The chemical problem on this archaeal DUF424 domain-containing protein is that its exposed hydrophobic side chains, mostly on strands, lie among lysines, glutamates and other polar groups. A binder, here a nanobody, has to cover the greasy patches while leaving their polar neighbours with water or a partner.

Target: MYLKIHKKQGEAVVAACDRELLGKTLSEGEMEFEVLEKFYGGDLADISRLPAVICEATIANLIGNKVVEKAVEGGFVEKDKIIEIAGVKHAQVIVI

Starting nanobody: EVQLVESGGGLVQAGGSLRLSCVASGIKARSNPGAWYRQPPGNERDWVATIILWLPQYADSVKGRFTVSRDNAKNTLYLQMNSLEPEDTATYYCWDIQEFIWGQGTLVTVSS

Modelled complex:
């Protein structure tokens, strides 16, 4: 997965996406979602790190079936809080 | 260059309502995540609400009273605040999560 941690003034926003999604635009009908490189384009990291980085975050913004399913396995995301666009899962975890 | 401009703040009596707007410029109209935060006088900035596409999430302190929404055609994020209490007094900021940018804030004062 690509993983970027944005820190400003006590906020920690984790942006994670599946490796294949970076820089892509997902489209479904009138809906478009851009997987922005400046937001998600951090380090290429092992998906096993995802639970730990979510625990440290104020917000975790996750795009991709692999990263979202990993967050569900860890108990961070309820299945009814997952949005799909173009077959790709998107979820956001609000920790505080 | 991306800019966010909040408006709609003001003075309101307890039990009243206000609707805040946040207009984004310099970005493509898209269904990206938006958020509202607030900073009470002399305190840290607190999360209020977030919206992903059509799915809103709220802080417990505002659930059932505040509603976040987005008009993607106008690139505008809204916060409808009902049943306002003096504890809701704060400067309200909109946040574009993906652009990682704050607005200038709009002051809301709730008097008893």
């Amino acid at each position: 997965m690509y993983l970027k941690i944005h820190k400003k003034q006590g906020e920690a926003v984790v942006a994670a996406c599946d490796r294949e999604l970076l820089g892509k635009t997902l489209s479904e009908g009138e809906m478009e979602f851009e997987v922005l490189e400046k937001f998600y384009g951090g380090d290429l990291a092992d998906i096993s790190r995802l639970p730990a980085v979510i625990c440290e975050a104020t917000i975790a913004n996750l795009i991709g079936n692999k990263v979202v399913e990993k967050a569900v396995e860890g108990g961070f995301v309820e299945k009814d809080k997952i949005i799909e666009i173009a077959g790709v899962k998107h979820a956001q975890v609000i920790v505080i | 260059e991306v800019q966010l401009v909040e408006s709609g703040g003001g003075l309101v009596q307890a039990g009243g309502s206000l609707r805040l707007s946040c207009v984004a410029s310099g970005i493509k109209a898209r269904s990206n995540p938006g958020a509202w935060y607030r900073q009470p006088p002399g305190n840290e900035r607190d999360w209020v609400a977030t919206i992903i596409l059509w799915l809103p999430q709220y802080a417990d302190s505002v659930k059932g009273r505040f509603t976040v929404s987005r008009d993607n055609a106008k690139n505008t994020l809204y916060l409808q605040m009902n049943s306002l209490e003096p504890e809701d007094t704060a400067t309200y900021y909109c946040w574009d999560i993906q652009e990682f940018i704050w607005g200038q804030g709009t002051l809301v004062t709730v008097s008893s």

All structures here are computed, and every verdict rests on a predicted interface score, not a measured affinity. Numbering runs sequentially along each chain, without an antibody scheme. Swaps are always in the binder, and each mutant is compared with the parent sequence, meaning the best design so far.

Combining K28R, T50Q, Q98V and F100H has a negative predicted effect. In the parent's CDR3, Gln98 lies against target Phe33, Leu36 and Phe39, and Phe100 against target His6, Lys8 and Val13. The other two positions make little contact. The mutant cannot be placed reliably, and no single swap can be blamed.

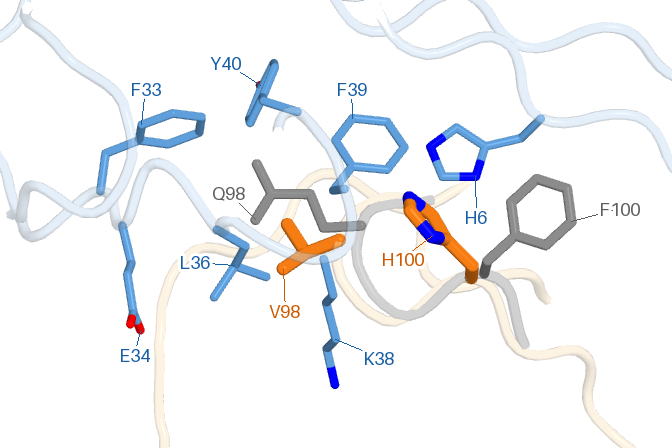
Q98V and F100H overlaid on the parent's pose near target His6 and Phe39, with old side chains gray, new ones orange and target residues blue. The close-ups each come from a single predicted structure, whose polar contacts are dashed; the text goes by what most predictions agree on, which may be fewer bonds.

K28T alone is inferior by the score. This CDR1 lysine has no lasting contact with the target and the mutant's placement is uncertain, so contacts do not explain the loss.

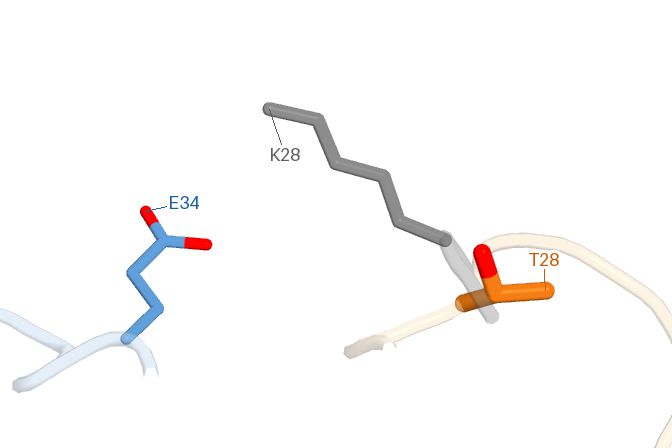
K28T, shown with target Glu34.

For F100Y, the predicted effect is negative. The swap adds a hydroxyl to the ring resting on target His6, Lys8 and Val13. That group may be awkward to accommodate, though there is no dependable model to check.

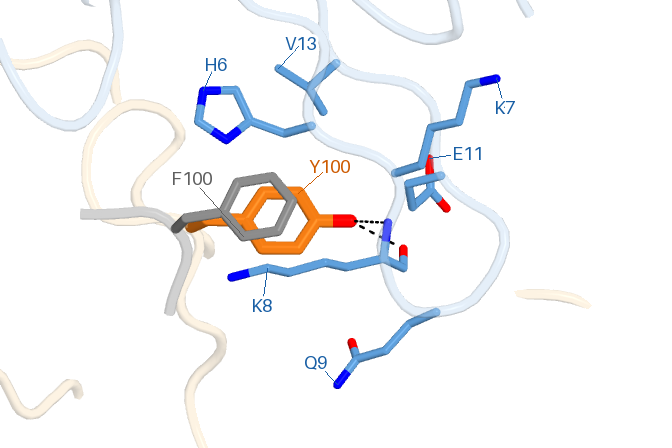
F100Y beside target His6, Lys8 and Val13.

The mutant carrying R30M, I52N, L55H and F100S is inferior by the score. In CDR2, Ile52 and Leu55 originally share target Ile83. Making both polar while removing the binder's Phe100 ring plausibly weakens two patches at once, but no clear binding mode emerges.

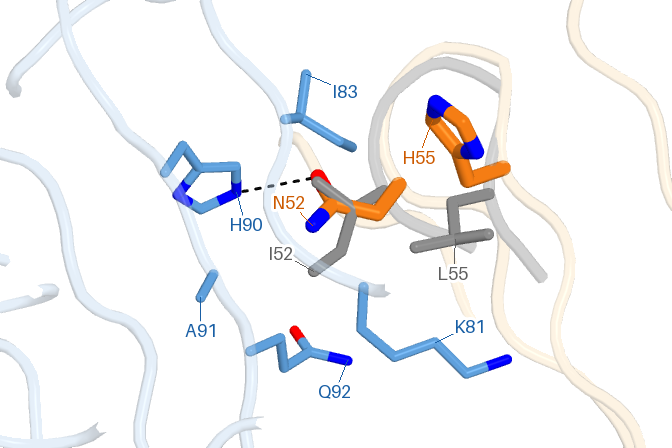
I52N and L55H near target Lys81, Ile83 and His90.

I52T has a positive predicted effect and enters the parent sequence. Isoleucine touches target Ile83, His90 and Gln92; threonine gives up the first, keeps the others and hydrogen-bonds to His90. That bond may explain the gain, although contacts also shift elsewhere: binder Leu53 reaches target Phe33, and binder Ile97 trades target Phe39 for Val13.

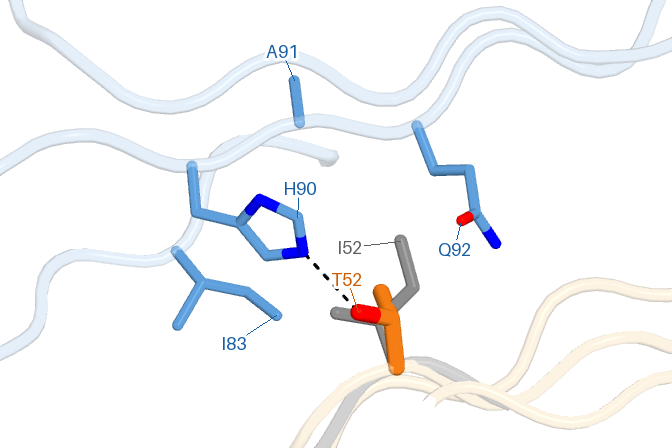
I52T among target Ile83, His90 and Gln92.

N32Y is neutral by the score and is not kept. Tyrosine gives this previously unengaged CDR1 position a contact with target Leu36, which apparently adds little.

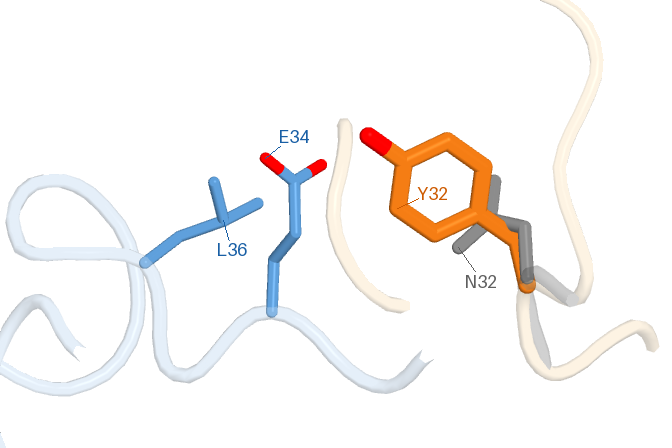
N32Y near target Glu34 and Leu36.

Together, P33S, L53N, Q57I and F100D have a strongly negative predicted effect. Binder Pro33 and Gln57 only graze the target, whereas Leu53 nestles among target Met31, Phe33 and Ile83. An amide there and a carboxylate replacing binder Phe100 are the likelier culprits, but the mutant yields no trustworthy complex.

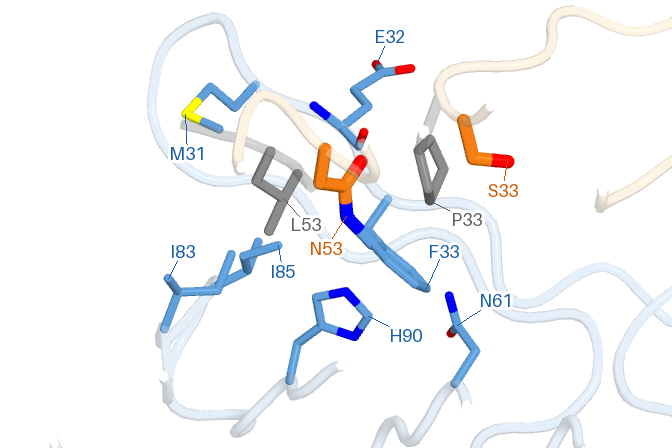
L53N and P33S with target Met31, Phe33, Asn61 and Ile83.

On the Thr52 parent, F100Y is again inferior by the score. Tyrosine still covers target His6, Lys8 and Val13 and adds hydrogen bonds to the backbone of Lys8 and Glu11. However, binder Ile97 loses target Val13, and binder Trp102 loses target Glu11. The new bonds may not repay that disturbance and the cost of taking the hydroxyl out of water.

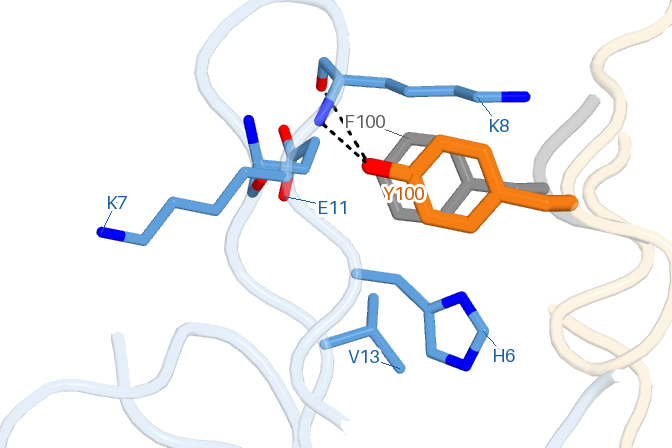
F100Y with target Lys8, Glu11 and Val13.

F100Q leaves the score about level, so the parent stands. Of the ring's target partners, glutamine retains only His6. Gains elsewhere may compensate, as binder Ser31 bonds to the backbone of target Glu32 and binder Ile97 returns to target Phe39. An aromatic ring therefore seems optional here.

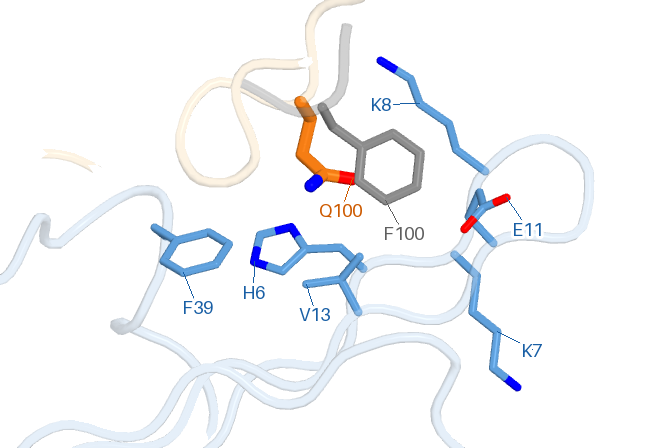
F100Q near target His6, Val13 and Phe39.

P33S is superior by the score and is carried forward. Proline only brushes target Asn61 and Gln92, and serine has no steady partner, but neighbouring binder Asn32 now meets target Phe33. Removing proline's backbone constraint may let CDR1 settle more comfortably.

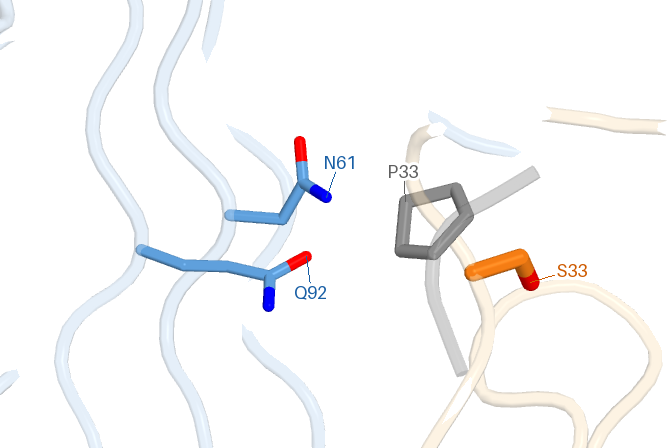
P33S beside target Asn61 and Gln92.

With Ser33 in the parent, N32Y has no appreciable predicted effect and is set aside. Tyrosine lies along target Glu32, Phe33 and Glu34, bonding to both glutamates' backbones. The gains may be cancelled by the loss of a backbone hydrogen bond to target Asn61 and of binder Arg30's salt bridge with target Glu34.

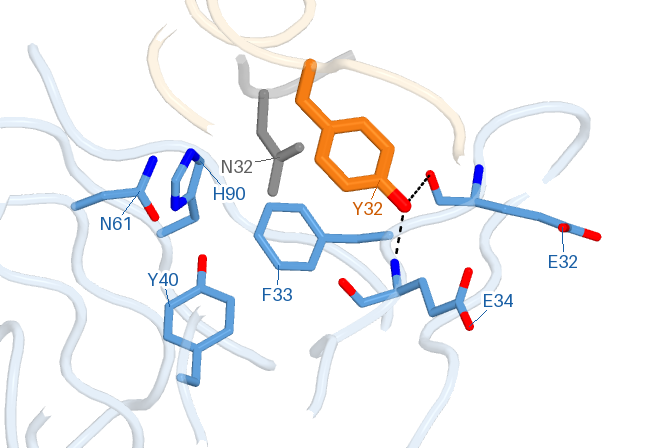
N32Y alongside target Glu32, Phe33 and Glu34.

W54Y roughly ties with the parent sequence, which keeps its tryptophan. Either ring at this CDR2 position covers target Met31 and Ile83, suggesting that the smaller aromatic face is enough.

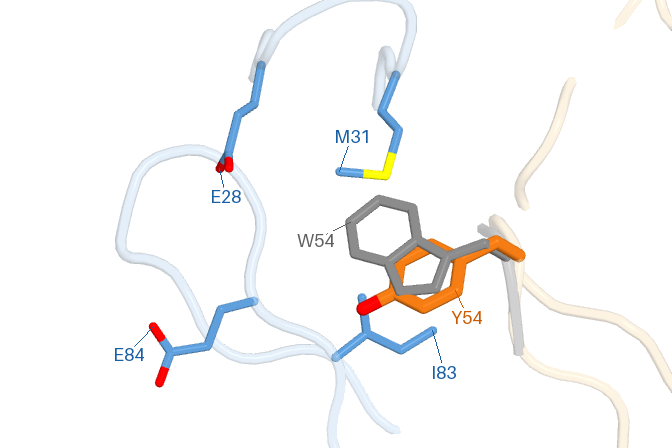
W54Y against target Met31 and Ile83.

The predicted effect of K28T on this parent is negative. Neither residue holds on to the target, but binder Arg30 loses its salt bridge to target Glu34. The lysine may act indirectly, through loop shape or by supplying positive charge near an acidic strand.

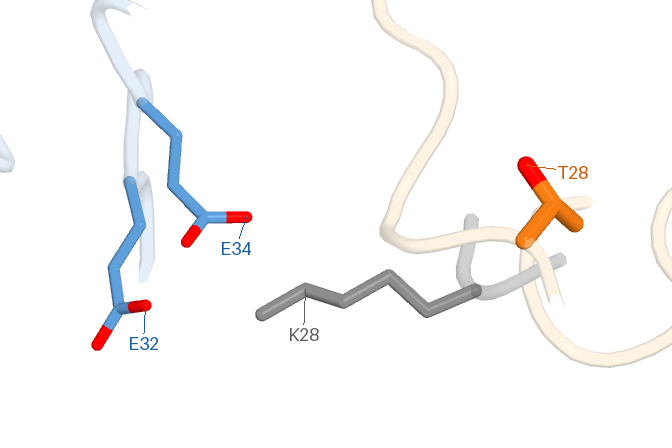
K28T with target Glu32 and Glu34.

A mutant with S31N, L53Y, I97L and F100W is far inferior by the score. The new residues at 53, 97 and 100 keep most of the old packing. Two hydrogen bonds disappear, however: binder Ser31 to the backbone of target Glu32, and binder Thr52 to target His90. Extra bulk may push these polar pairs out of alignment, though no swap is isolated.

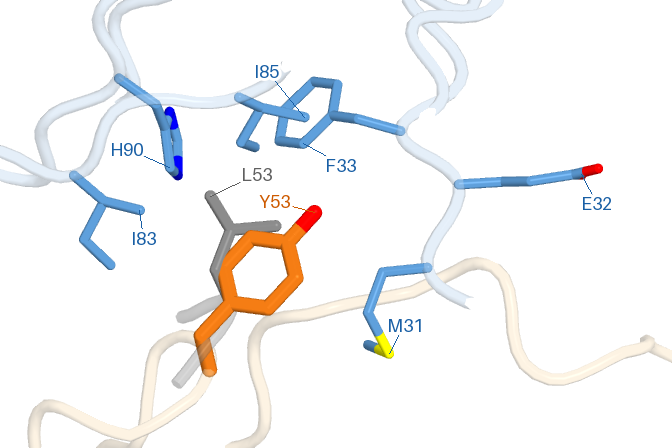
L53Y among target Met31, Phe33, Ile83 and Ile85.

Introducing T52F, L55W, Q57W and Q98W gives a strongly negative predicted effect. Binder Thr52 and Gln57 had donated or accepted hydrogen bonds at target His90 and the Gln92 backbone, respectively. Four large rings may overcrowd the interface, but without a credible pose that remains a guess.

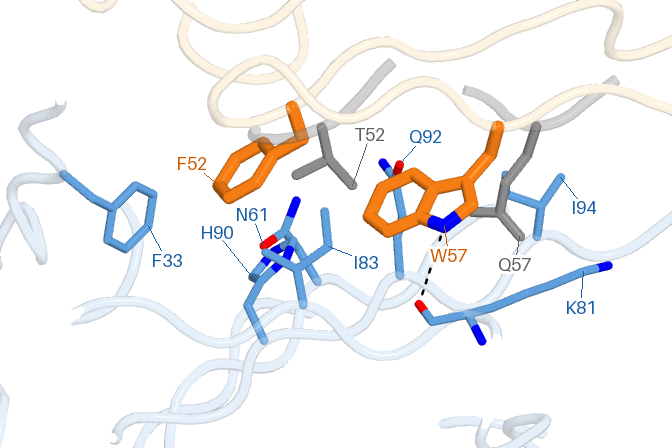
T52F and Q57W near target His90, Gln92 and Ile94.

The combination of N32Y, G34N, T52F and Q98E is superior by the score and becomes the parent sequence. Binder Phe52 forfeits the hydrogen bond to target His90 but spreads over His90, Ala91 and Gln92. Binder Tyr32 covers target Phe33 and Leu36 and bonds to the Glu34 backbone. Binder Glu98 adds target Leu36 to Phe39, while binder Asn34 finds no steady partner.

Hydrogen bonds also appear from binder Ser33 to target Asn61 and from binder Thr50 to target Gln92. Since N32Y alone is neutral and T52F also occurs in a poor mutant, the credit goes to the set.

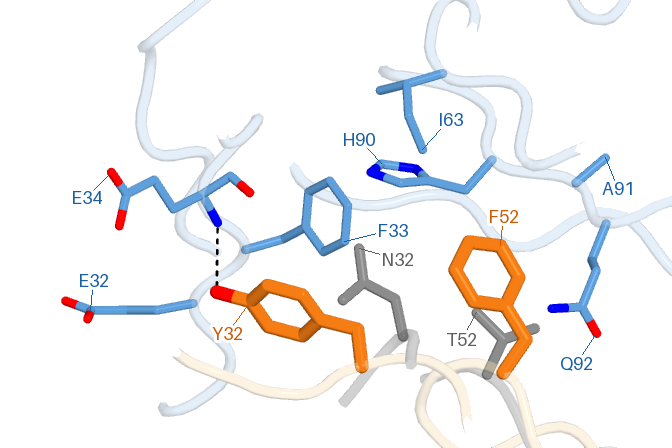
T52F and N32Y with target Phe33, Glu34, His90 and Gln92.

With R30N, L55I, Q57Y and F100Y, the predicted effect is sharply negative. Ile55 preserves the leucine's contacts, but the binder loses Arg30's salt bridge, now with target Glu32, and the bonds from its Gln57 and Thr50 to target Gln92. These polar losses probably compound the penalty F100Y shows alone.

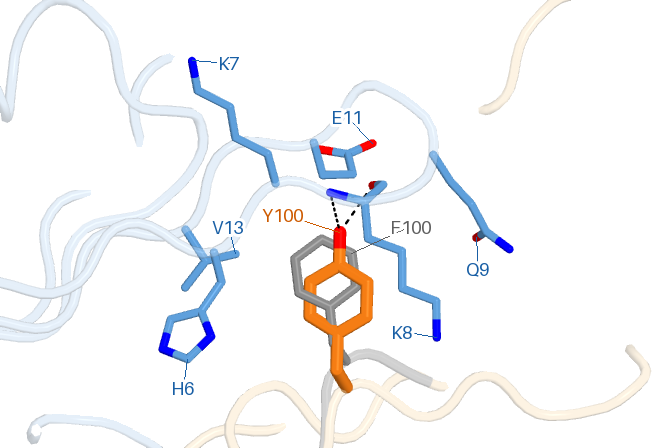
F100Y near target His6, Lys8, Glu11 and Val13.

F52L makes essentially no difference to the score and is not adopted. Leucine keeps target His90 and Ala91 and exchanges Gln92 for Ile83, so aliphatic packing seems to serve about as well in this setting.

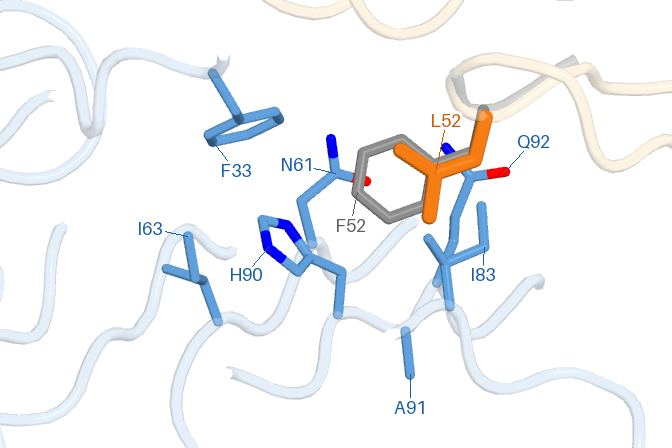
F52L among target Ile83, His90, Ala91 and Gln92.

The best design overall differs from the start by N32Y, P33S, G34N, I52F and Q98E. It is far superior by the score, and its interface is confidently predicted.

Final nanobody: EVQLVESGGGLVQAGGSLRLSCVASGIKARSYSNAWYRQPPGNERDWVATIFLWLPQYADSVKGRFTVSRDNAKNTLYLQMNSLEPEDTATYYCWDIEEFIWGQGTLVTVSS

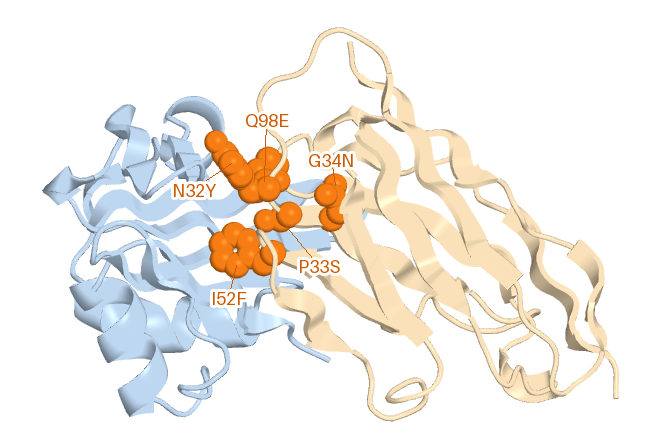
The final complex, with the target pale blue, the binder pale orange and side chains that differ from the start as orange spheres.

For this target, the predictions favor hydrophobic cover bordered by well-placed polar links. Binder Leu53, Trp54 and Leu55 surround target Ile83, with tyrosine an acceptable substitute at 54. Binder Trp47 covers target Ile94 and Ile96, while binder Trp95 and Ile97 cover target Val13 and Ile59. Opposite target His90, binder position 52 depends on context: hydrogen-bonding threonine beats isoleucine in the starting design, and phenylalanine or leucine suits the final one.

On the binder's side, the predictions also favor serine over proline at 33, lysine over threonine at 28, and Tyr32, Asn34 and Glu98 taken together with Phe52. The best model pairs binder Arg30 with a target glutamate, and binder Thr50 and Gln57 with target Gln92. Position 100 accepts phenylalanine or, where tested, glutamine. The things to avoid are tyrosine at 100, turning several hydrophobic contacts polar at once, and adding bulk in combinations that sacrifice hydrogen bonds without replacing them.